Scientist: A phenylalanine sits on a loop at the rim of this site, beside a broad sheet of greasy and polar side chains. The protein is archaeal TATA-box-binding protein, and its partner is a helical minibinder of 68 residues.

The target sequence: MTDVEIKIENIVASATLGKSLELKQVAPALEGVEYNVENFPGLVYKLKEPKTAALIFGSGKLVCTGAKSIEDSKKAIHIAVDKMRTLDPDIPKEFEIKIQNIVASANLGKTLNLEAVALGLENTEYEPEQFPGLVYRLGDPKVVLLLFGSGKVVCTGAKSFDDAKLGVAKTRERLEELDLI

The starting binder: NKEEKFSELLNELTIAAFKKAVKKNGGVIDDKMWDIFRELLTRALAKMYSYGDDLEKIAEFVEEYKAQ

Predicted complex (target, then binder):
Amino acid sequence: MTDVEIKIENIVASATLGKSLELKQVAPALEGVEYNVENFPGLVYKLKEPKTAALIFGSGKLVCTGAKSIEDSKKAIHIAVDKMRTLDPDIPKEFEIKIQNIVASANLGKTLNLEAVALGLENTEYEPEQFPGLVYRLGDPKVVLLLFGSGKVVCTGAKSFDDAKLGVAKTRERLEELDLI
Amino acid sequence: NKEEKFSELLNELTIAAFKKAVKKNGGVIDDKMWDIFRELLTRALAKMYSYGDDLEKIAEFVEEYKAQ
């Protein structure tokens, strides 16, 4: 079995601090933070390093998006929390960070006939006039793979790096079994 | 159950943002497309999470987002 190299393209991670936040009280600690986003009852705090966006809610929920590694997701969350703690010391220093969704890309190294894939592979959706990729829903790990004629693959919905790798590997294996790659 | 449904809705939102980014980038999947995707997803996440745990409102938002 040949492992397919994957590249993390985006991570969504969340943290629940377990206390409400007074957003006006903590916002001054976050340089350049946006608070006047329409229909958004929270703060948008963008970091340059790591390049990420933190969504901070009055409920004490934080959501970090845009990170390209789990380490960077965690780093970005801790940076935001540490800065807010300078103005609200009751914010906890320790909290659980949950990986909510990993988007990864890979290349199978060969072109695919997506019409043939759609006929041979179960749980697919392929409407090339609407979207040039084929959507393949895998049950275990529970992820969605987007297959392109070029051999590019995008895996979404993984909650770990290993699940993203496994999802891609299983998809390649299935395509090989069916002589579609 | 509720956690699983939330995860499914989050992934559907993610797929929709990816499809929109590909379309906005002329069908080309390159670094520019990924930057568009991240920007679109950030805005979509802001709206999705603003509904808290209200799965019905989240599901309605996700369907509306997909239809755009």
């Amino acid at each position: 079995m040949t492992d397919v190299e994957i590249k993390i393209e985006n991570i969504v991670a969340s943290a629940t601090l377990g206390k409400s936040l007074e957003l006006k009280q903590v916002a001054p600690a976050l340089e350049g933070v946006e608070y006047n986003v329409e229909n958004f009852p929270g703060l948008v705090y963008k970091l340059k390093e790591p390049k990420t966006a933190a969504l901070i809610f009055g409920s004490g929920k934080l959501v970090c998006t845009g990170a390209k590694s789990i380490e960077d997701s965690k780093k970005a969350i801790h940076i935001a929390v540490d800065k807010m703690r300078t103005l609200d010391p009751d914010i906890p220093k320790e909290f659980e960070i949950k990986i909510q969704n990993i988007v990864a890309s890979a290349n199978l190294g060969k072109t695919l006939n997506l019409e043939a894939v759609a006929l041979g592979l179960e749980n697919t959706e392929y409407e090339p006039e609407q979207f040039p990729g084929l959507v393949y829903r895998l049950g275990d790990p529970k992820v969605v793979l987007l297959l392109f004629g070029s051999g590019k693959v995008v895996c979404t919905g993984a909650k770990s790096f290993d699940d993203a790798k496994l999802g891609v590997a299983k998809t390649r294996e299935r395509l090989e079994e069916l002589d579609l790659i | 159950n509720k956690e699983e449904k939330f995860s499914e809705l989050l992934n559907e939102l993610t797929i929709a943002a990816f499809k929109k980014a590909v379309k906005k980038n002329g069908g080309v999947i390159d670094d520019k497309m990924w930057d568009i995707f991240r920007e679109l997803l950030t805005r979509a996440l802001a709206k999705m999470y603003s509904y808290g745990d209200d799965l019905e409102k989240i599901a309605e938002f996700v369907e509306e987002y997909k239809a755009q």

How do they fit together?

Colleague: That phenylalanine is the target's F131, and it meets the binder's F18. The binder lays its first two helices across the sheet. Every structure and effect here is a prediction, and no binding measurement enters into it. Each trial makes one substitution in the template, meaning the best design so far.

Scientist: The first trial is T42I. The threonine, in helix 2, rests against target T65. Is the change predicted to improve binding?

Colleague: Yes, predicted binding goes up, so I42 enters the template. It lies against target A53 instead. Binder E39 also gains a salt bridge to target K46, while binder A46 loses touch with target L55. Isoleucine keeps threonine's branched shape but is larger and wholly nonpolar, which probably suits this greasy patch.

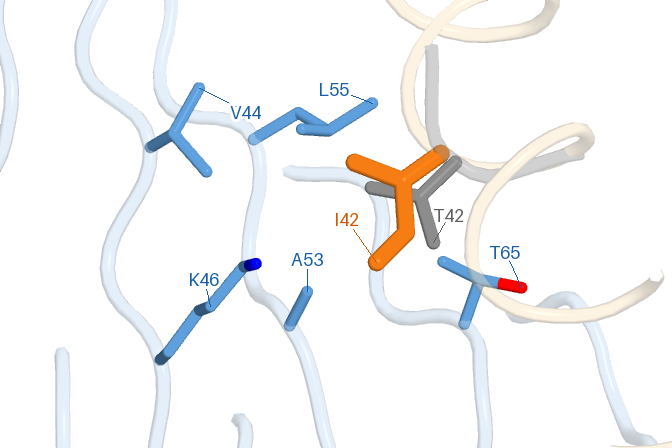
T42I near target A53, L55 and T65, with the old side chain gray, the new one orange and target residues blue. Throughout, dashed lines are the polar contacts of just the one model drawn; a bond that most other predictions lack is treated as absent in the text.

Scientist: Y65, in binder helix 3, has no lasting contact with the target. Should Y65F be considered a downgrade?

Colleague: Yes, a large predicted downgrade. Phenylalanine makes no lasting contact either, so the interface doesn't explain it. The hydroxyl may support the binder's own fold.

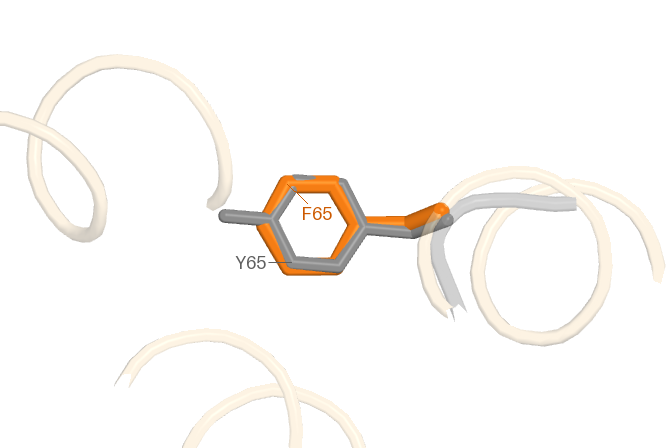
Y65F, with no target residue near enough to draw.

Scientist: Y49, in helix 2, lies against target F57 and V63. Any binding penalty from Y49F?

Colleague: Yes, a heavy predicted penalty. The ring keeps both partners and also meets target K61, so the contacts don't account for the loss. Keeping a ring in place does not guarantee that its hydroxyl is dispensable.

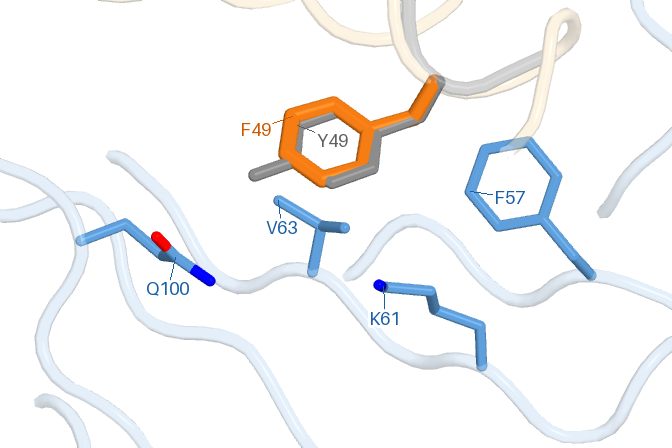
Y49F beside target F57, K61 and V63.

Scientist: Y51, also in helix 2, has no regular partner on the target. What's the predicted effect of Y51F?

Colleague: Negative, and strongly so. F51 stays clear of the target too, but binder N11 loses its hydrogen bond to target N101. The effect may travel indirectly, through the way the helices sit together.

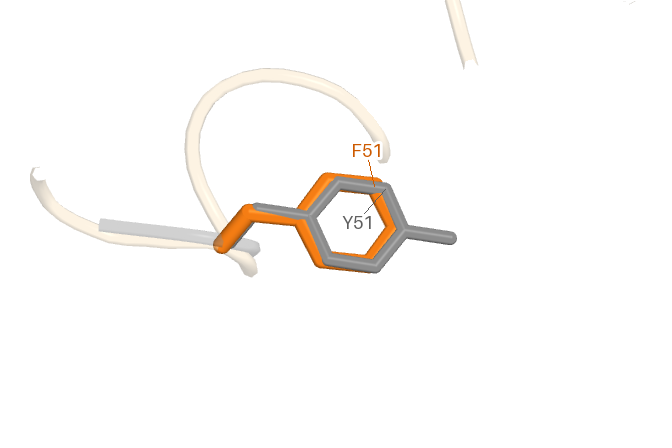
Y51F, with no target residue within drawing range.

Scientist: N11, in helix 1, hydrogen-bonds to target N101, T156 and the backbone of G157, and nestles against the latter two. How would binding shift with N11F?

Colleague: It is predicted to weaken greatly, and the binder has no reliable placement. Asparagine's small amide both donates and accepts hydrogen bonds. A phenyl ring can't replace those bonds and probably crowds this polar spot.

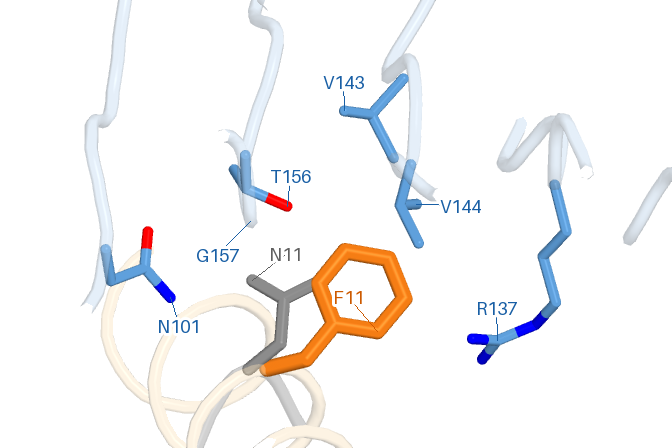
N11F laid onto the earlier pose, near target N101, T156 and G157.

Scientist: K19, in helix 1, leans on target F131. Rate K19N: helps, hurts or neutral?

Colleague: It hurts badly in the prediction. The binder adopts another pose, with N19 against target F40. Lysine's long hydrocarbon stem can cover an aromatic ring, and asparagine is probably too short and polar for that job.

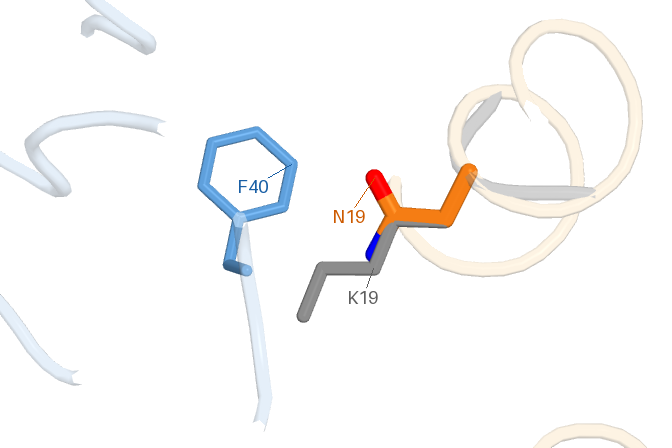
K19N near target F40, with the old binder laid onto the new pose.

Scientist: I15, in helix 1, sits against target V144. Does I15W make the binder bind better?

Colleague: No, it is predicted to bind far worse, and its position becomes uncertain. Both residues are hydrophobic, so size and shape are the likely trouble. An indole probably can't fit where the helix lies this close to the sheet.

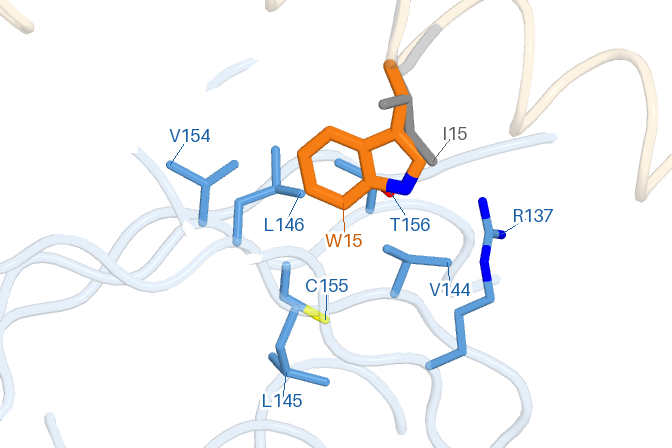
I15W laid onto the earlier pose, near target V144, L146 and T156.

Scientist: L45, in helix 2, contacts target V12 and T65. Would L45K be a step down from the template?

Colleague: Yes, a steep predicted step down, with no dependable binding arrangement. Lysine would bring a charge into a sheltered, largely nonpolar spot, and shedding water there is probably costly.

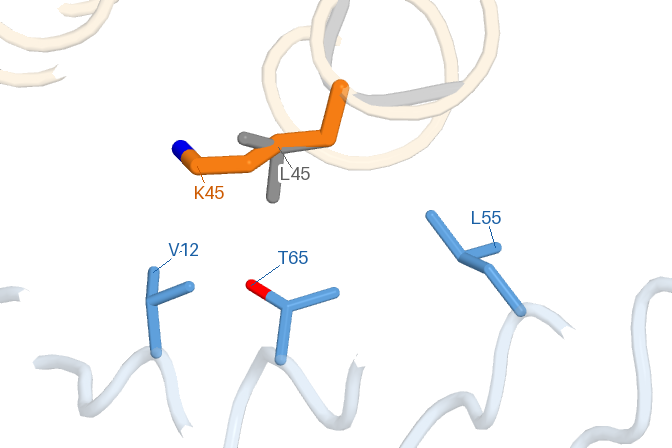
L45K near target V12, L55 and T65.

Scientist: R38, in helix 2, forms a salt bridge with target E9 and hydrogen-bonds to its backbone, though it also lies near the positive target K68. Is there a penalty for R38H?

Colleague: Yes, a clear predicted penalty. Histidine keeps the backbone bond and touches target N10, but the salt bridge goes. Pairing with E9 seems to be worth more than escaping the repulsion from K68.

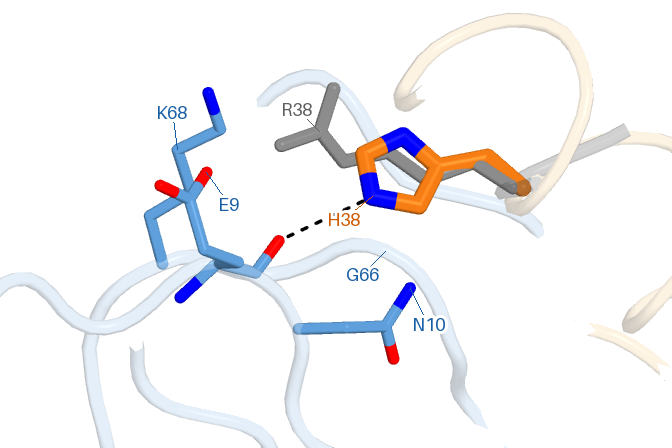
R38H near target E9, N10 and K68.

Scientist: L41, in helix 2, only grazes target N10, V12 and T65. What does L41W do to predicted binding?

Colleague: The effect is negative. Tryptophan presses on V12 and hydrogen-bonds to T65. Binder D31 gains a salt bridge to target K7, and binder L45 reaches target L55 and V63. Those gains don't explain the decline, though the bulky ring might strain the fit. More contacts need not mean a better design.

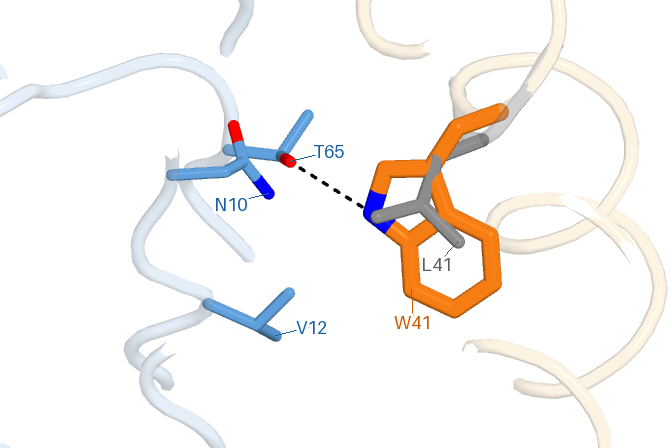
L41W beside target N10, V12 and T65.

Scientist: Back to R38, with its salt bridge and backbone bond to target E9. How would binding move with R38I?

Colleague: It is expected to weaken sharply. The pose shifts, and I38 merely brushes target N101. Binder N11 loses its hydrogen bond to N101, and binder I29 loses its backbone bond to target K152. Histidine keeps part of the E9 link and suffers less, which suggests that this link helps position the whole binder.

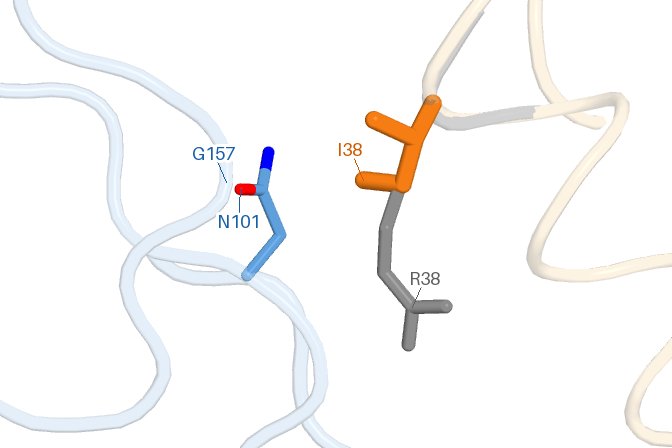
R38I near target N101 and G157, with the old binder laid onto the new pose.

Scientist: L10, in helix 1, rests on target Q100 and N101. Does L10I help, hurt or do nothing?

Colleague: It hurts predicted binding a great deal. Isoleucine keeps only Q100, and neighboring binder N11 loses its bond to N101. The two side chains are isomers, but branching nearer the backbone probably disturbs the fit around that asparagine.

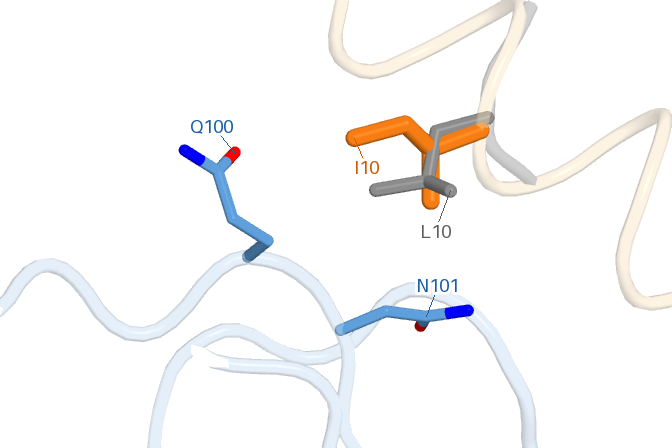
L10I beside target Q100 and N101.

Scientist: Take L45 again, against target V12 and T65. Does L45A improve binding?

Colleague: No, predicted binding is far worse. Alanine only skims target L55. Binder I42 now meets target T65 and binder A46 meets L55, but that apparently can't make up for the hollow left behind. Being nonpolar seems insufficient without leucine's bulk.

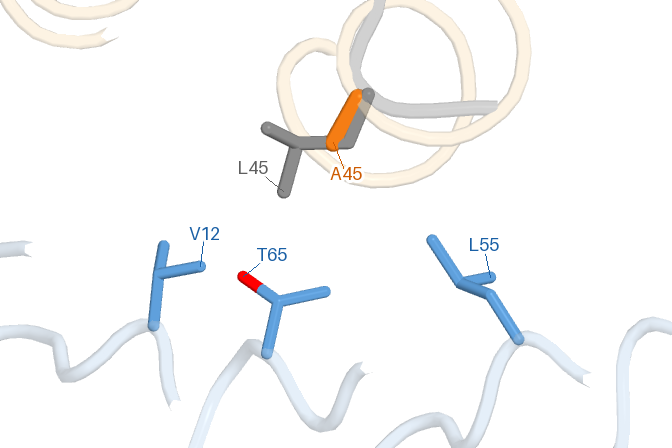
L45A near target V12, L55 and T65.

Scientist: And L45R, replacing the same leucine on target V12 and T65? Is that a downgrade?

Colleague: Yes, a large one by prediction. Arginine keeps V12 and hydrogen-bonds to target N10 and T65, but binder F37 loses N10. Binder R38 leaves target E9 for target G66 and comes near the positive target K51. Taken with lysine and alanine, this suggests that the spot needs a side chain that is both uncharged and big enough to fill it.

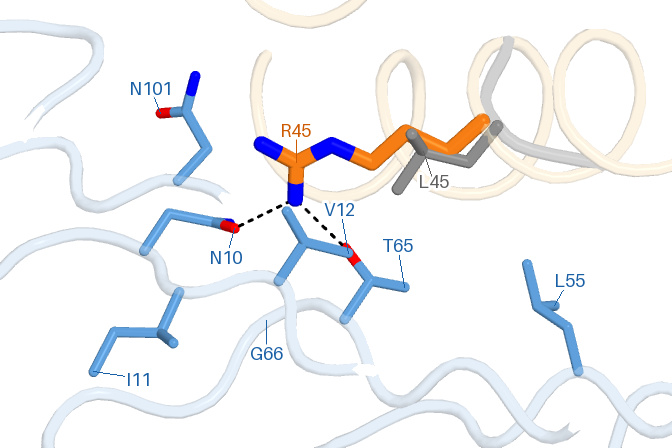
L45R among target N10, V12, T65 and G66.

Scientist: E8, in helix 1, lies against target K142 and forms a salt bridge with it. Any cost to E8A?

Colleague: None predicted, and no bonus either, so the template keeps E8. Alanine has no lasting target contact. This salt bridge is probably exposed enough that water competes well for both charges, leaving little to lose.

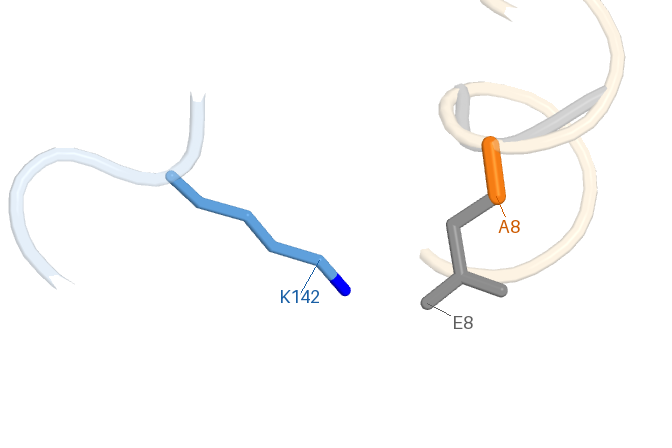
E8A near target K142.

Scientist: E3, at the start of helix 1, forms a salt bridge with target K98. What's the verdict on E3Y?

Colleague: Negative, by a wide predicted margin. Tyrosine finds no stable partner and the pose shifts. The bridge may hold this end of the helix in place, although the added bulk could also be to blame.

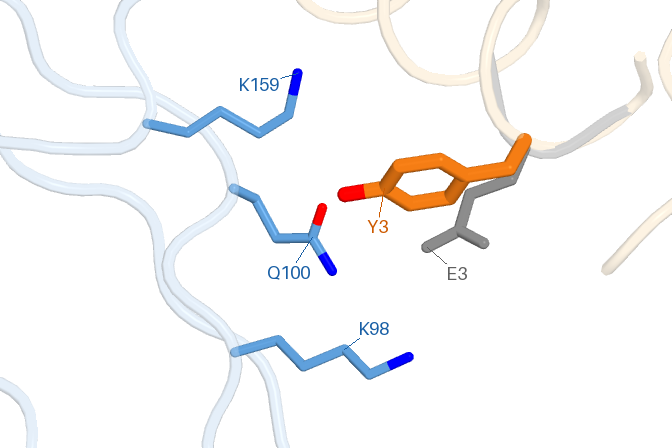
E3Y near target K98, Q100 and K159.

Scientist: E39, in helix 2, has the salt bridge to target K46 that appears with I42. How would binding respond to E39R?

Colleague: It would likely weaken, according to the prediction. The binder takes a different pose, where R39 has no lasting contact. Reversing the charge removes the attraction to K46 and probably replaces it with repulsion.

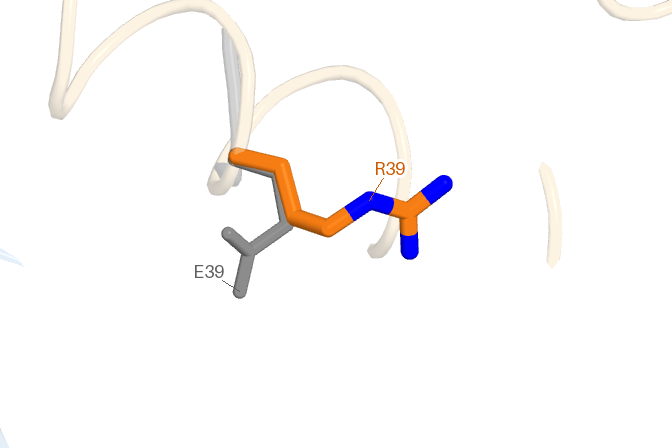
E39R, with the old binder laid onto the new pose and no target residue near enough to draw.

Scientist: T14, in helix 1, makes only glancing contact with target N101 and V103. How do you rate T14V?

Colleague: It helps predicted binding, and V14 joins the template. Valine settles against target T156. It has nearly threonine's shape, with a methyl in place of the hydroxyl. That hydroxyl has no hydrogen bond to the target, so a nonpolar group is probably easier to bury here.

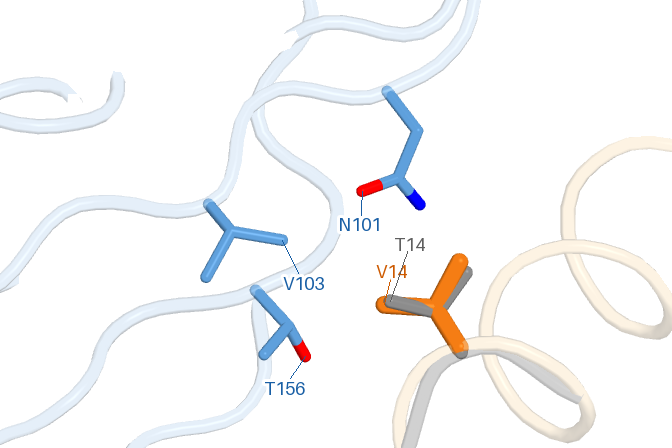
T14V near target N101, V103 and T156.

Scientist: Which design comes out best overall?

Colleague: The one carrying T42I and T14V. Its modelled interface is confident, and it is predicted to bind far better than the starting design.

Its sequence: NKEEKFSELLNELVIAAFKKAVKKNGGVIDDKMWDIFRELLIRALAKMYSYGDDLEKIAEFVEEYKAQ

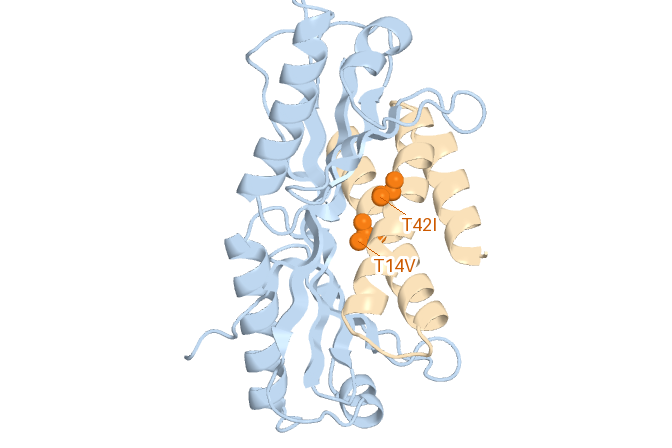
The final complex, with the target pale blue, the binder pale orange and the side chains changed by T42I and T14V as orange spheres.

Scientist: So what does this target want from a binder?

Colleague: The predictions favor closely fitted nonpolar side chains along the sheet: V14 on target T156, I15 on V144, I42 on A53, L45 on V12 and T65, and L10 on Q100 and N101. Both gains come from replacing a threonine with a branched hydrophobic residue. At the rim, they favor binder K19's long stem against target F131 and Y49 against target F57. Binder F18, W34 and F37 add aromatic contacts, though no trial tests them.

They also favor a few well-placed polar groups: the amide of binder N11 among target N101, T156 and G157, R38 paired with target E9, and the acidic E3 and E39 facing target K98 and K46. The charge on binder E8 looks optional.

They argue against large rings at binder positions 11, 15 and 41, a positive charge or a cavity at 45, and charge reversal at 39. They also favor keeping the hydroxyls of binder Y49, Y51 and Y65, even though the last two have no lasting contact with the target.